The surface this binder covers on Immunity protein 50 from Pedobacter is a stretch of strands bearing aromatic and charged side chains, bordered by loops and short pieces of helix. The binder is a helical minibinder of 80 residues. All structures and outcomes here are computed, from models assessed where the two proteins meet, and none is measured.

Target sequence: MTVFTFKDWVLSVDHESTKFTYTAVENGSAEDCNCNDCLNYIQNRNNIFPEQVKNLFNQLGIDYHKESEVWRMYKENDGTHRYSLIFHFKGSFEGTDCLALLNESQTIKLNPITDFFKIGFTNGNDLTYFKDKNDLVQIEIEINIPWVIENTLESEW

Starting binder: SEELKKLLEEVVDEIVENKEKFNKKRKEKLEEFSKLALELRPEGMTPEEVISFLKAIVDVILFHPEKKEEVKKVIDEVLS

Backbone model:
Amino acid sequence: MTVFTFKDWVLSVDHESTKFTYTAVENGSAEDCNCNDCLNYIQNRNNIFPEQVKNLFNQLGIDYHKESEVWRMYKENDGTHRYSLIFHFKGSFEGTDCLALLNESQTIKLNPITDFFKIGFTNGNDLTYFKDKNDLVQIEIEINIPWVIENTLESEW
Amino acid sequence: SEELKKLLEEVVDEIVENKEKFNKKRKEKLEEFSKLALELRPEGMTPEEVISFLKAIVDVILFHPEKKEEVKKVIDEVLS
């Protein structure tokens, strides 16, 4: 277990187990979907992760190309689309649980990294690549990205 | 607002009834529910508020199905 801080969180990770799990995955969820929303995500994916998040993912052993889930939530007034992503790592965290505030909030509580990228942590194993579903941290990401594939394929909402 | 409340309670019930079935078609289900939720969006709620509320409900229930009644109470309080 490697222990380090990220923002207000203390993260404990089994880096070897996490990296091994992601190395065994061929493609992210977006490649398996082939819907228009996922094709737009794939076209953006190499350009939308902040450097500090790429550094975090390297420290965790996560390959950012291999999201467990990605889906388009809705179209913003500025024409960008908000997407939701899930990743996991083997370990634990101390700090704000992004789902713990449902009773106090109508939304998931995520920390802004940039104007267009938000991140949070919770205990969860939803759609995980890990065969052993114990001791997983679920990473919740919301990101606003442009529509960059054929305009006739863009959802109006 | 009663229509959106009914939709969100249906989402909770569907997930609690059979999580595996829901997750098998998760992207299709999320797209369907998101589109309906936006169509039923009450005056005074933004698209962000509606869809984030839906996402929070889904994420909580998927990991914590035992919180079904707590989540339904929140839905009722928010949309009453």

The binder lies against the target mainly through helices 2 and 3. Each round mutates the best design so far and is compared with it, and only mutations that improve on it are carried forward.

What does F53->L do in the binder's helix 3? Predicted affinity rises, and the mutation is kept. Leucine rests against the target's Q106 just as phenylalanine did, so the ring seems unnecessary. The binder's K27 also gains a salt bridge to the target's E69, though the local contacts do not explain why.

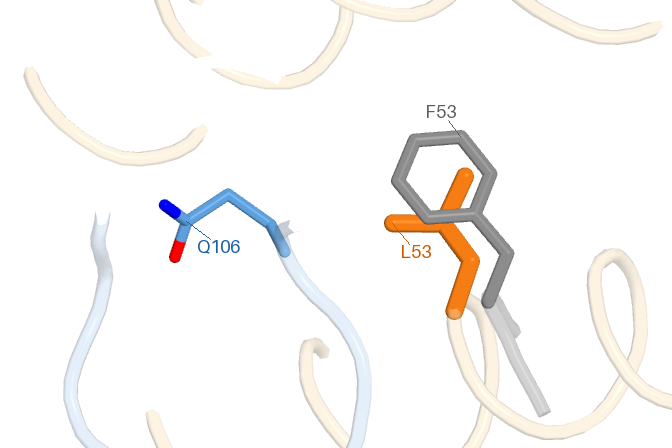
F53->L beside the target's Q106, with the old side chain gray, the new one orange and target residues blue. The close-ups each come from a single predicted structure, whose polar contacts are dashed; the discussion ignores those that don't recur across predictions.

How does the binder fare with R26->N + L62->K + V78->I? It is predicted to bind far worse. In helix 2, R26 lay against the target's L127 and formed salt bridges with E69 and D126, whereas the short asparagine makes no lasting contact. K62 pairs with the target's D126 and I78 still meets Q106. Losing arginine's reach is a plausible cause, though it is not isolated here.

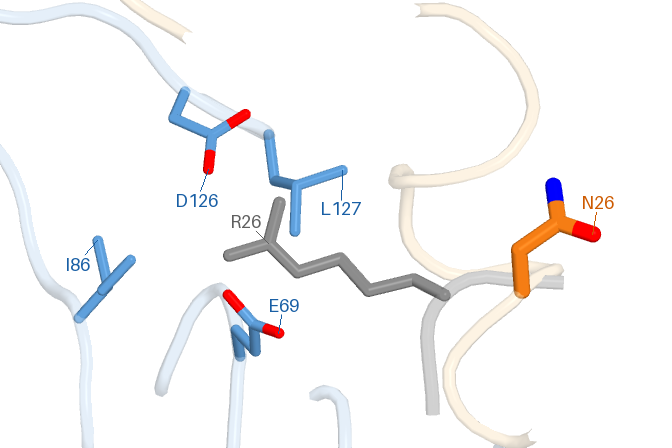
R26->N with the target's E69, D126 and L127.

What follows from K19->T + R26->K + S34->I? Predicted affinity falls sharply. Lysine keeps the salt bridges at position 26 but leaves the target's L127. T19 gives up a faint touch on the target's N125, and I34 reaches W71 as well as W157. The binder's K27 also loses its bonds to the target's S29 and E69. Keeping a positive charge at 26 does not, in this combination, preserve the interface.

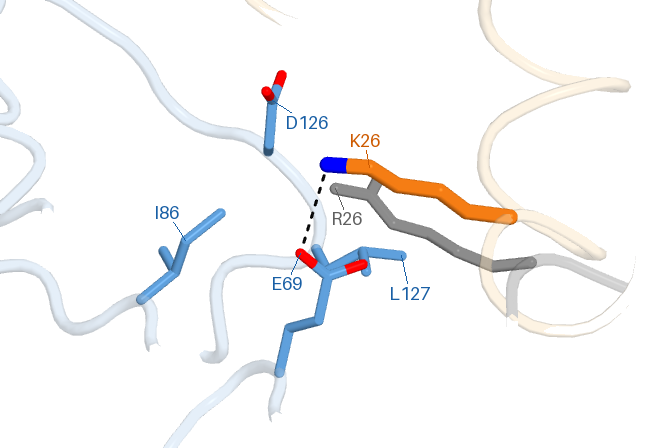
R26->K with the target's E69, D126 and L127.

What is the effect of K27->R in helix 2? The mutant underperforms in silico. Lysine fits among the target's C33, C38, E69 and V70, hydrogen bonding to S29 and the V70 backbone. Arginine retains those bonds and the E69 salt bridge but no longer nestles against E69 and V70. Its broader tip may suit this niche less well.

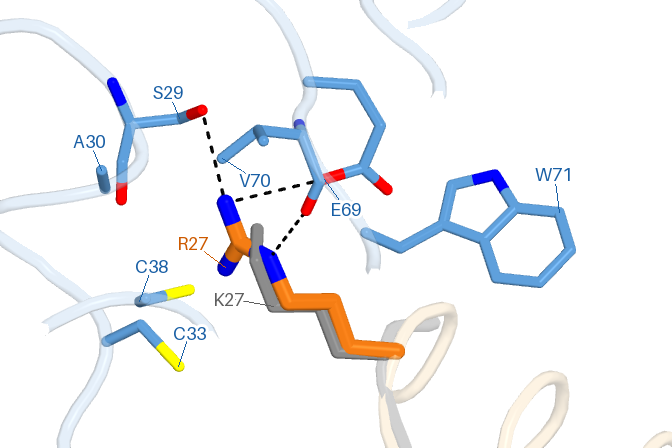
K27->R among the target's S29, C33, C38, E69 and V70.

Where does K35->R + E48->D + V60->N leave the design? Predicted binding is about the same. R35 still lies on the target's W157, and N60 on L99 and L101. In helix 3, the shorter D48 keeps the salt bridge to the target's R82 while letting go of K118 and Y74, which suggests that an acid reaching R82 can suffice.

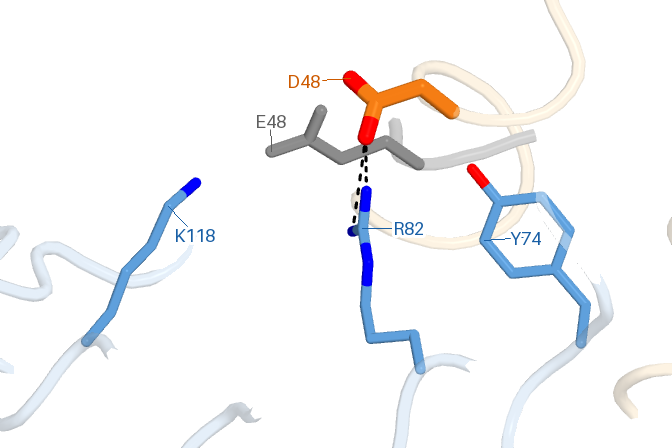
E48->D near the target's Y74, R82 and K118.

What happens with E48->Y + K55->F + F63->Q, all in helix 3? The result is expected to be a much weaker binder. Y48 touches the target's Y74 but cannot form salt bridges with R82 and K118. F55 lies on the target's W71 and M73, giving up lysine's hydrogen bond to S84 and its pairing with E140 and E142. Q63 finds the target's N125 backbone. Stripping charged partners from the strands probably accounts for much of the loss.

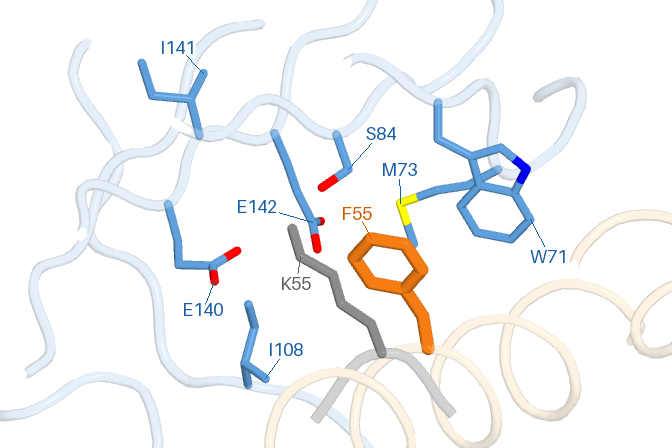
K55->F with the target's W71, M73, S84, E140 and E142.

Does V71->A in the binder's helix 4 matter? The predicted effect is neutral. Valine only grazed the target's L101 and alanine has no stable contact, so there was little to lose.

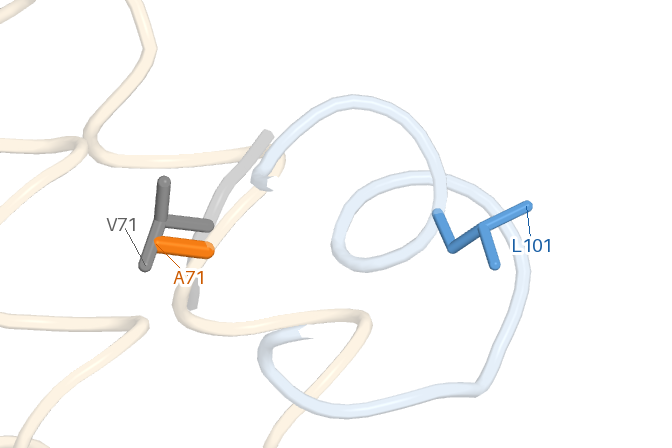
V71->A near the target's L101.

What does R26->Y bring? Predicted affinity is essentially unchanged. Tyrosine gives up the salt bridges but still lies against the target's E69 and L127. Charge is therefore dispensable here in the model, and a long, flat side chain with a polar tip may stand in for arginine.

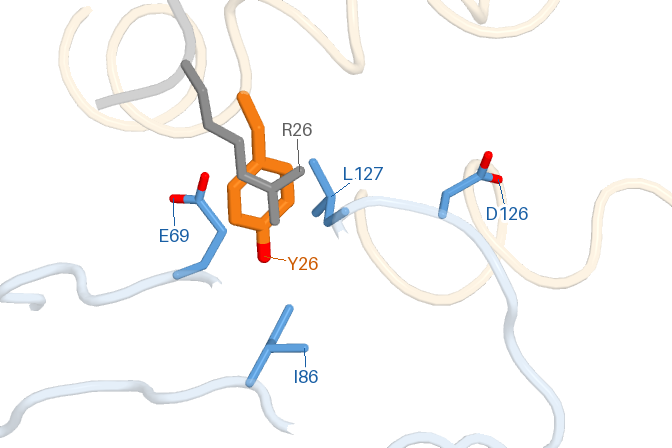
R26->Y with the target's E69, D126 and L127.

And R26->L? This design is predicted to bind far worse. Leucine touches the same E69 and L127 as tyrosine, and with either the binder's K27 loses its hydrogen bond to the target's S29, so the contacts hardly explain the gap. One inference is that a shorter, wholly nonpolar group is a poor neighbour for the target's acids.

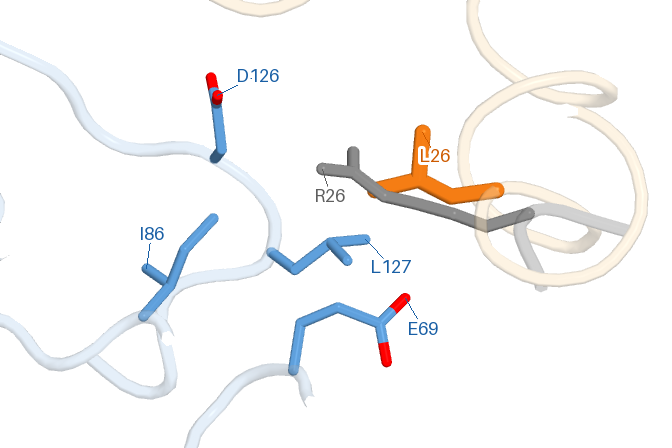
R26->L with the target's E69, D126 and L127.

How does L38->F + E48->M + I51->H compare? It underperforms badly in silico. F38 stays on the target's W157. M48 keeps Y74 but abandons R82 and K118, while H51 in helix 3 holds M73 and Y74 but loses W71. Either the missing acid or the poorer hydrophobic fit could be responsible.

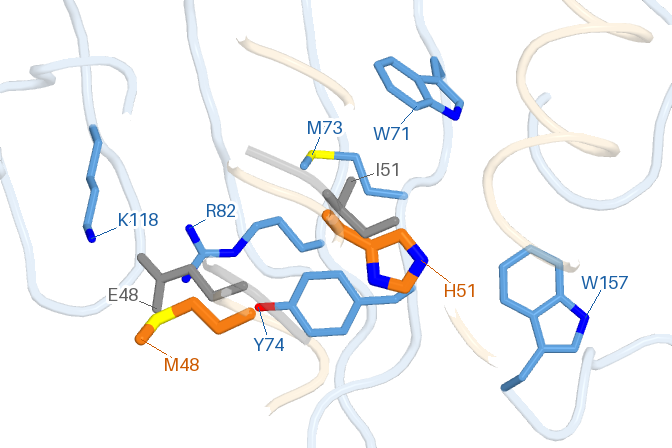
I51->H and E48->M with the target's W71, M73, Y74, R82 and K118.

What comes of E31->M + S52->N + V74->I? The predicted effect is negative. M31 remains on the target's W157, and I74 only skims Q106. The small S52 sat against the target's T107, whereas asparagine merely brushes M73, I108 and E142, and the binder's I51 comes off W71. The larger residue at 52 may unsettle helix 3, although its share is unknown.

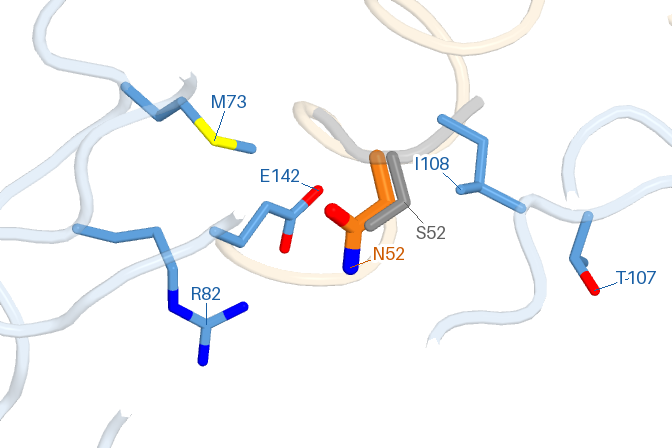
S52->N near the target's M73, T107, I108 and E142.

What about E31->V in helix 2? The mutant performs about equally in silico. Valine keeps the target's W157 and adds W71, while the binder's R26 and K27 lose some packing on the target's E69 and V70. These shifts may cancel, and the acid at 31 appears optional.

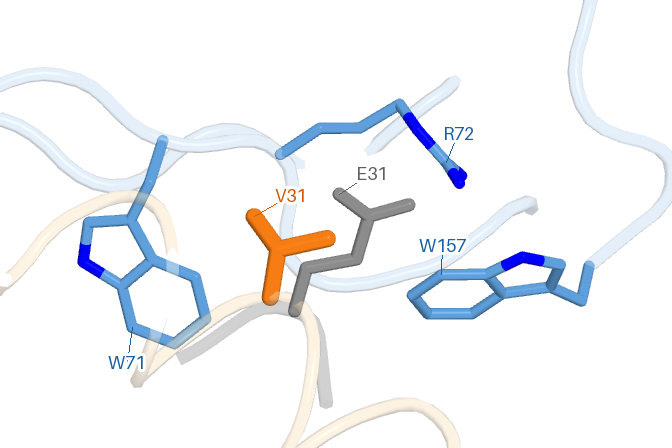
E31->V beside the target's W71 and W157.

How does the interface respond to V60->W in helix 3? Predicted affinity falls. Valine touched the target's L99 and L101, while tryptophan hydrogen bonds to the L99 backbone but loses L101. Since asparagine was tolerated in an earlier combination, bulk seems a likelier problem than polarity.

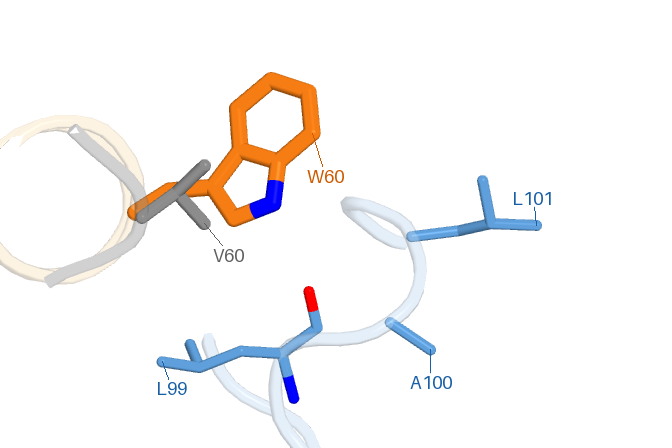
V60->W beside the target's L99 and L101.

What does E48->K do? The design is expected to be a far weaker binder. Lysine still lies on the target's Y74, but a positive charge now replaces the acid that paired with R82 and K118. This single mutation supports the inference that position 48 needs an acid, in keeping with the aspartate, tyrosine and methionine rounds.

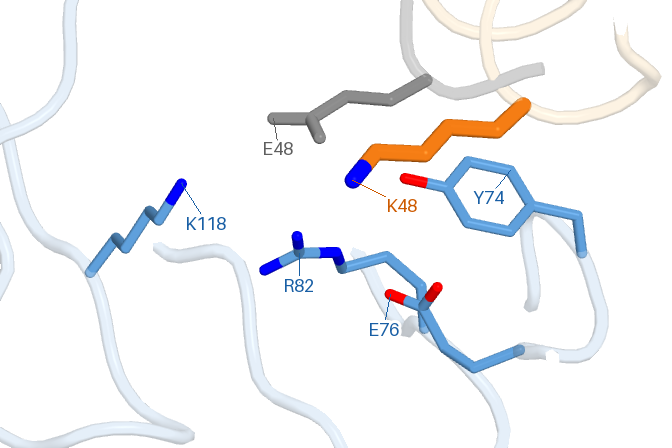
E48->K with the target's Y74, R82 and K118.

What is the result of N23->Q + F63->Y + V78->N? It is predicted to bind worse. Q23 keeps a hydrogen bond to the target's D126 but leaves L127, and N78 leaves Q106. Y63 shifts along the target's loop and hydrogen bonds to Q138. Meanwhile, the binder's R26 and K27 lose salt bridges to the target's D126 and E69 respectively, and these losses may outweigh the new bond.

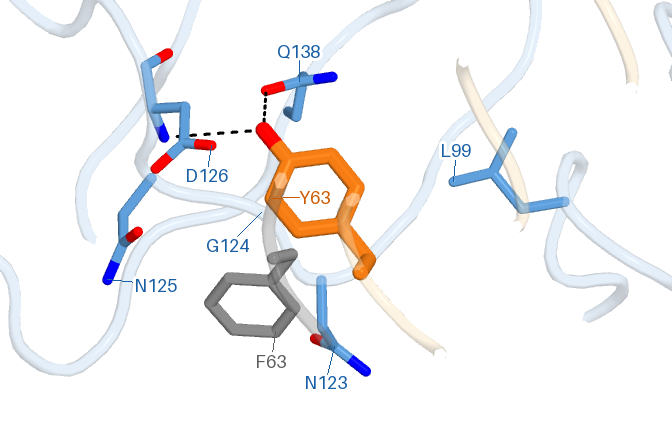
F63->Y among the target's L99, G124, D126 and Q138.

How does L30->N + P47->K + D59->L perform? Predicted affinity rises, and this becomes the best design so far. N30 still meets the target's W71. K47, in helix 3, keeps Y74 and adds a hydrogen bond to the K75 backbone. D59 sat near the target's acidic D126 and E140, and leucine removes that like charge while staying on L99. Less repulsion and the new bond could each help, even as the binder's R26 parts from the target's E69, but no mutation can be credited alone.

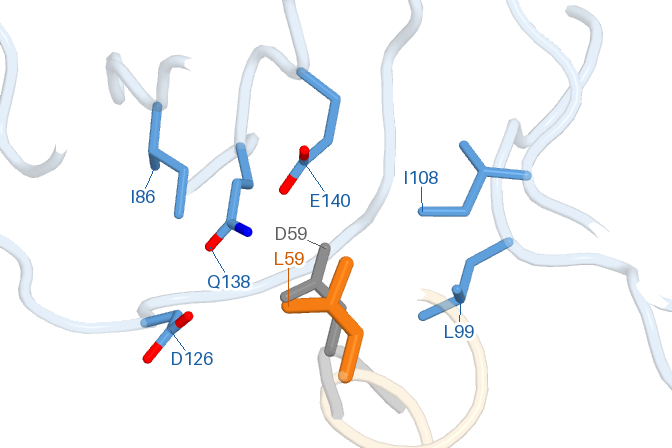
D59->L with the target's L99, D126 and E140.

What changes with F33->L + S34->A + L53->F? Predicted binding holds steady. The binder's position 33 has no persistent contact either way, A34 lies on the target's W157 as serine did, and F53 still meets Q106. Leucine's earlier advantage at 53 may depend on context or be offset here.

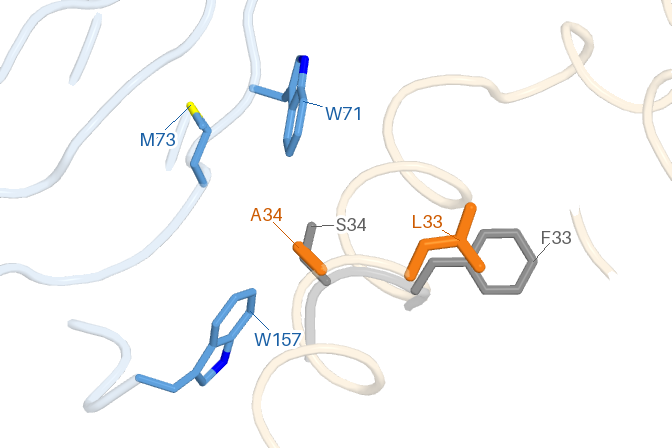
S34->A and F33->L with the target's W71, M73 and W157.

Where does K35->L + I51->L + L53->V lead? The design is expected to be a weaker binder. L35 stays on the target's W157, but L51 loses W71, and the shorter V53 leaves Q106 and only grazes T107. Looser packing along helix 3 is a reasonable explanation.

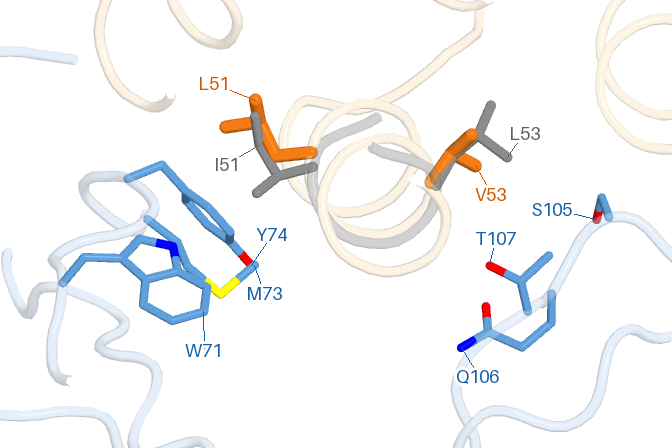
I51->L and L53->V with the target's W71, M73, Y74, Q106 and T107.

What does K27->H + I51->S + F63->N produce? The predicted effect is negative. H27 keeps a hydrogen bond to the target's V70 backbone but loses the S29 bond and the E69 salt bridge. S51 retains only Y74, and N63 scarcely reaches the loop where phenylalanine lay. Each site seems less well filled, so the cost cannot be assigned to one.

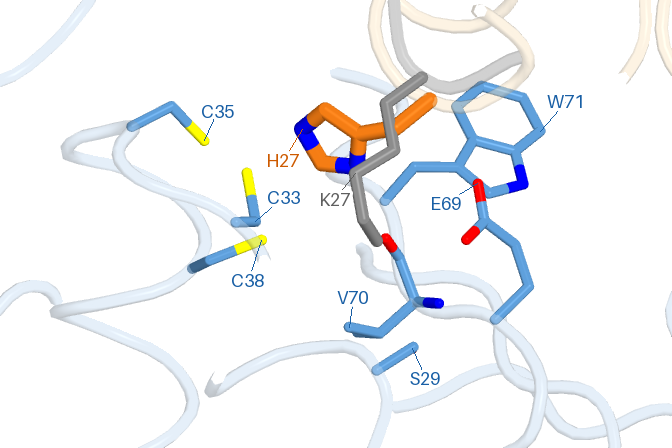
K27->H among the target's S29, C33, E69, V70 and W71.

The best design overall carries L30->N + P47->K + F53->L + D59->L. It is predicted to bind far better than the start, and its modelled interface is confident.

Final binder: SEELKKLLEEVVDEIVENKEKFNKKRKEKNEEFSKLALELRPEGMTKEEVISLLKAIVLVILFHPEKKEEVKKVIDEVLS

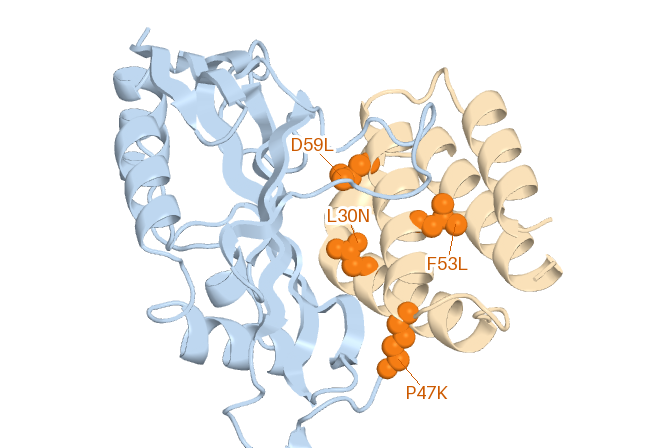
The final complex, with the target pale blue, the binder pale orange and the side chains that differ from the start as orange spheres.

For this target, the predictions favor charges matched to their surroundings: an acid at binder position 48 facing the target's R82 and K118, and lysine at 27 reaching S29, E69 and V70. Lysine at 55 pairs with the target's E140 and E142, though it was only replaced alongside other mutations. Position 26 does best with arginine or tyrosine against the target's L127.

Around these, the models favor isoleucine at 51 across the target's W71, M73 and Y74, leucine at 53 by Q106, and a compact residue at 60 by L99. Serine at 52 and phenylalanine at 63 are worth retaining on weaker evidence, and N30, K47 and L59 are supported as a set. The helix 2 positions facing the target's W157 appear more forgiving. The predictions argue against reversing or removing the charge at 48, leucine at 26, arginine at 27 and tryptophan at 60.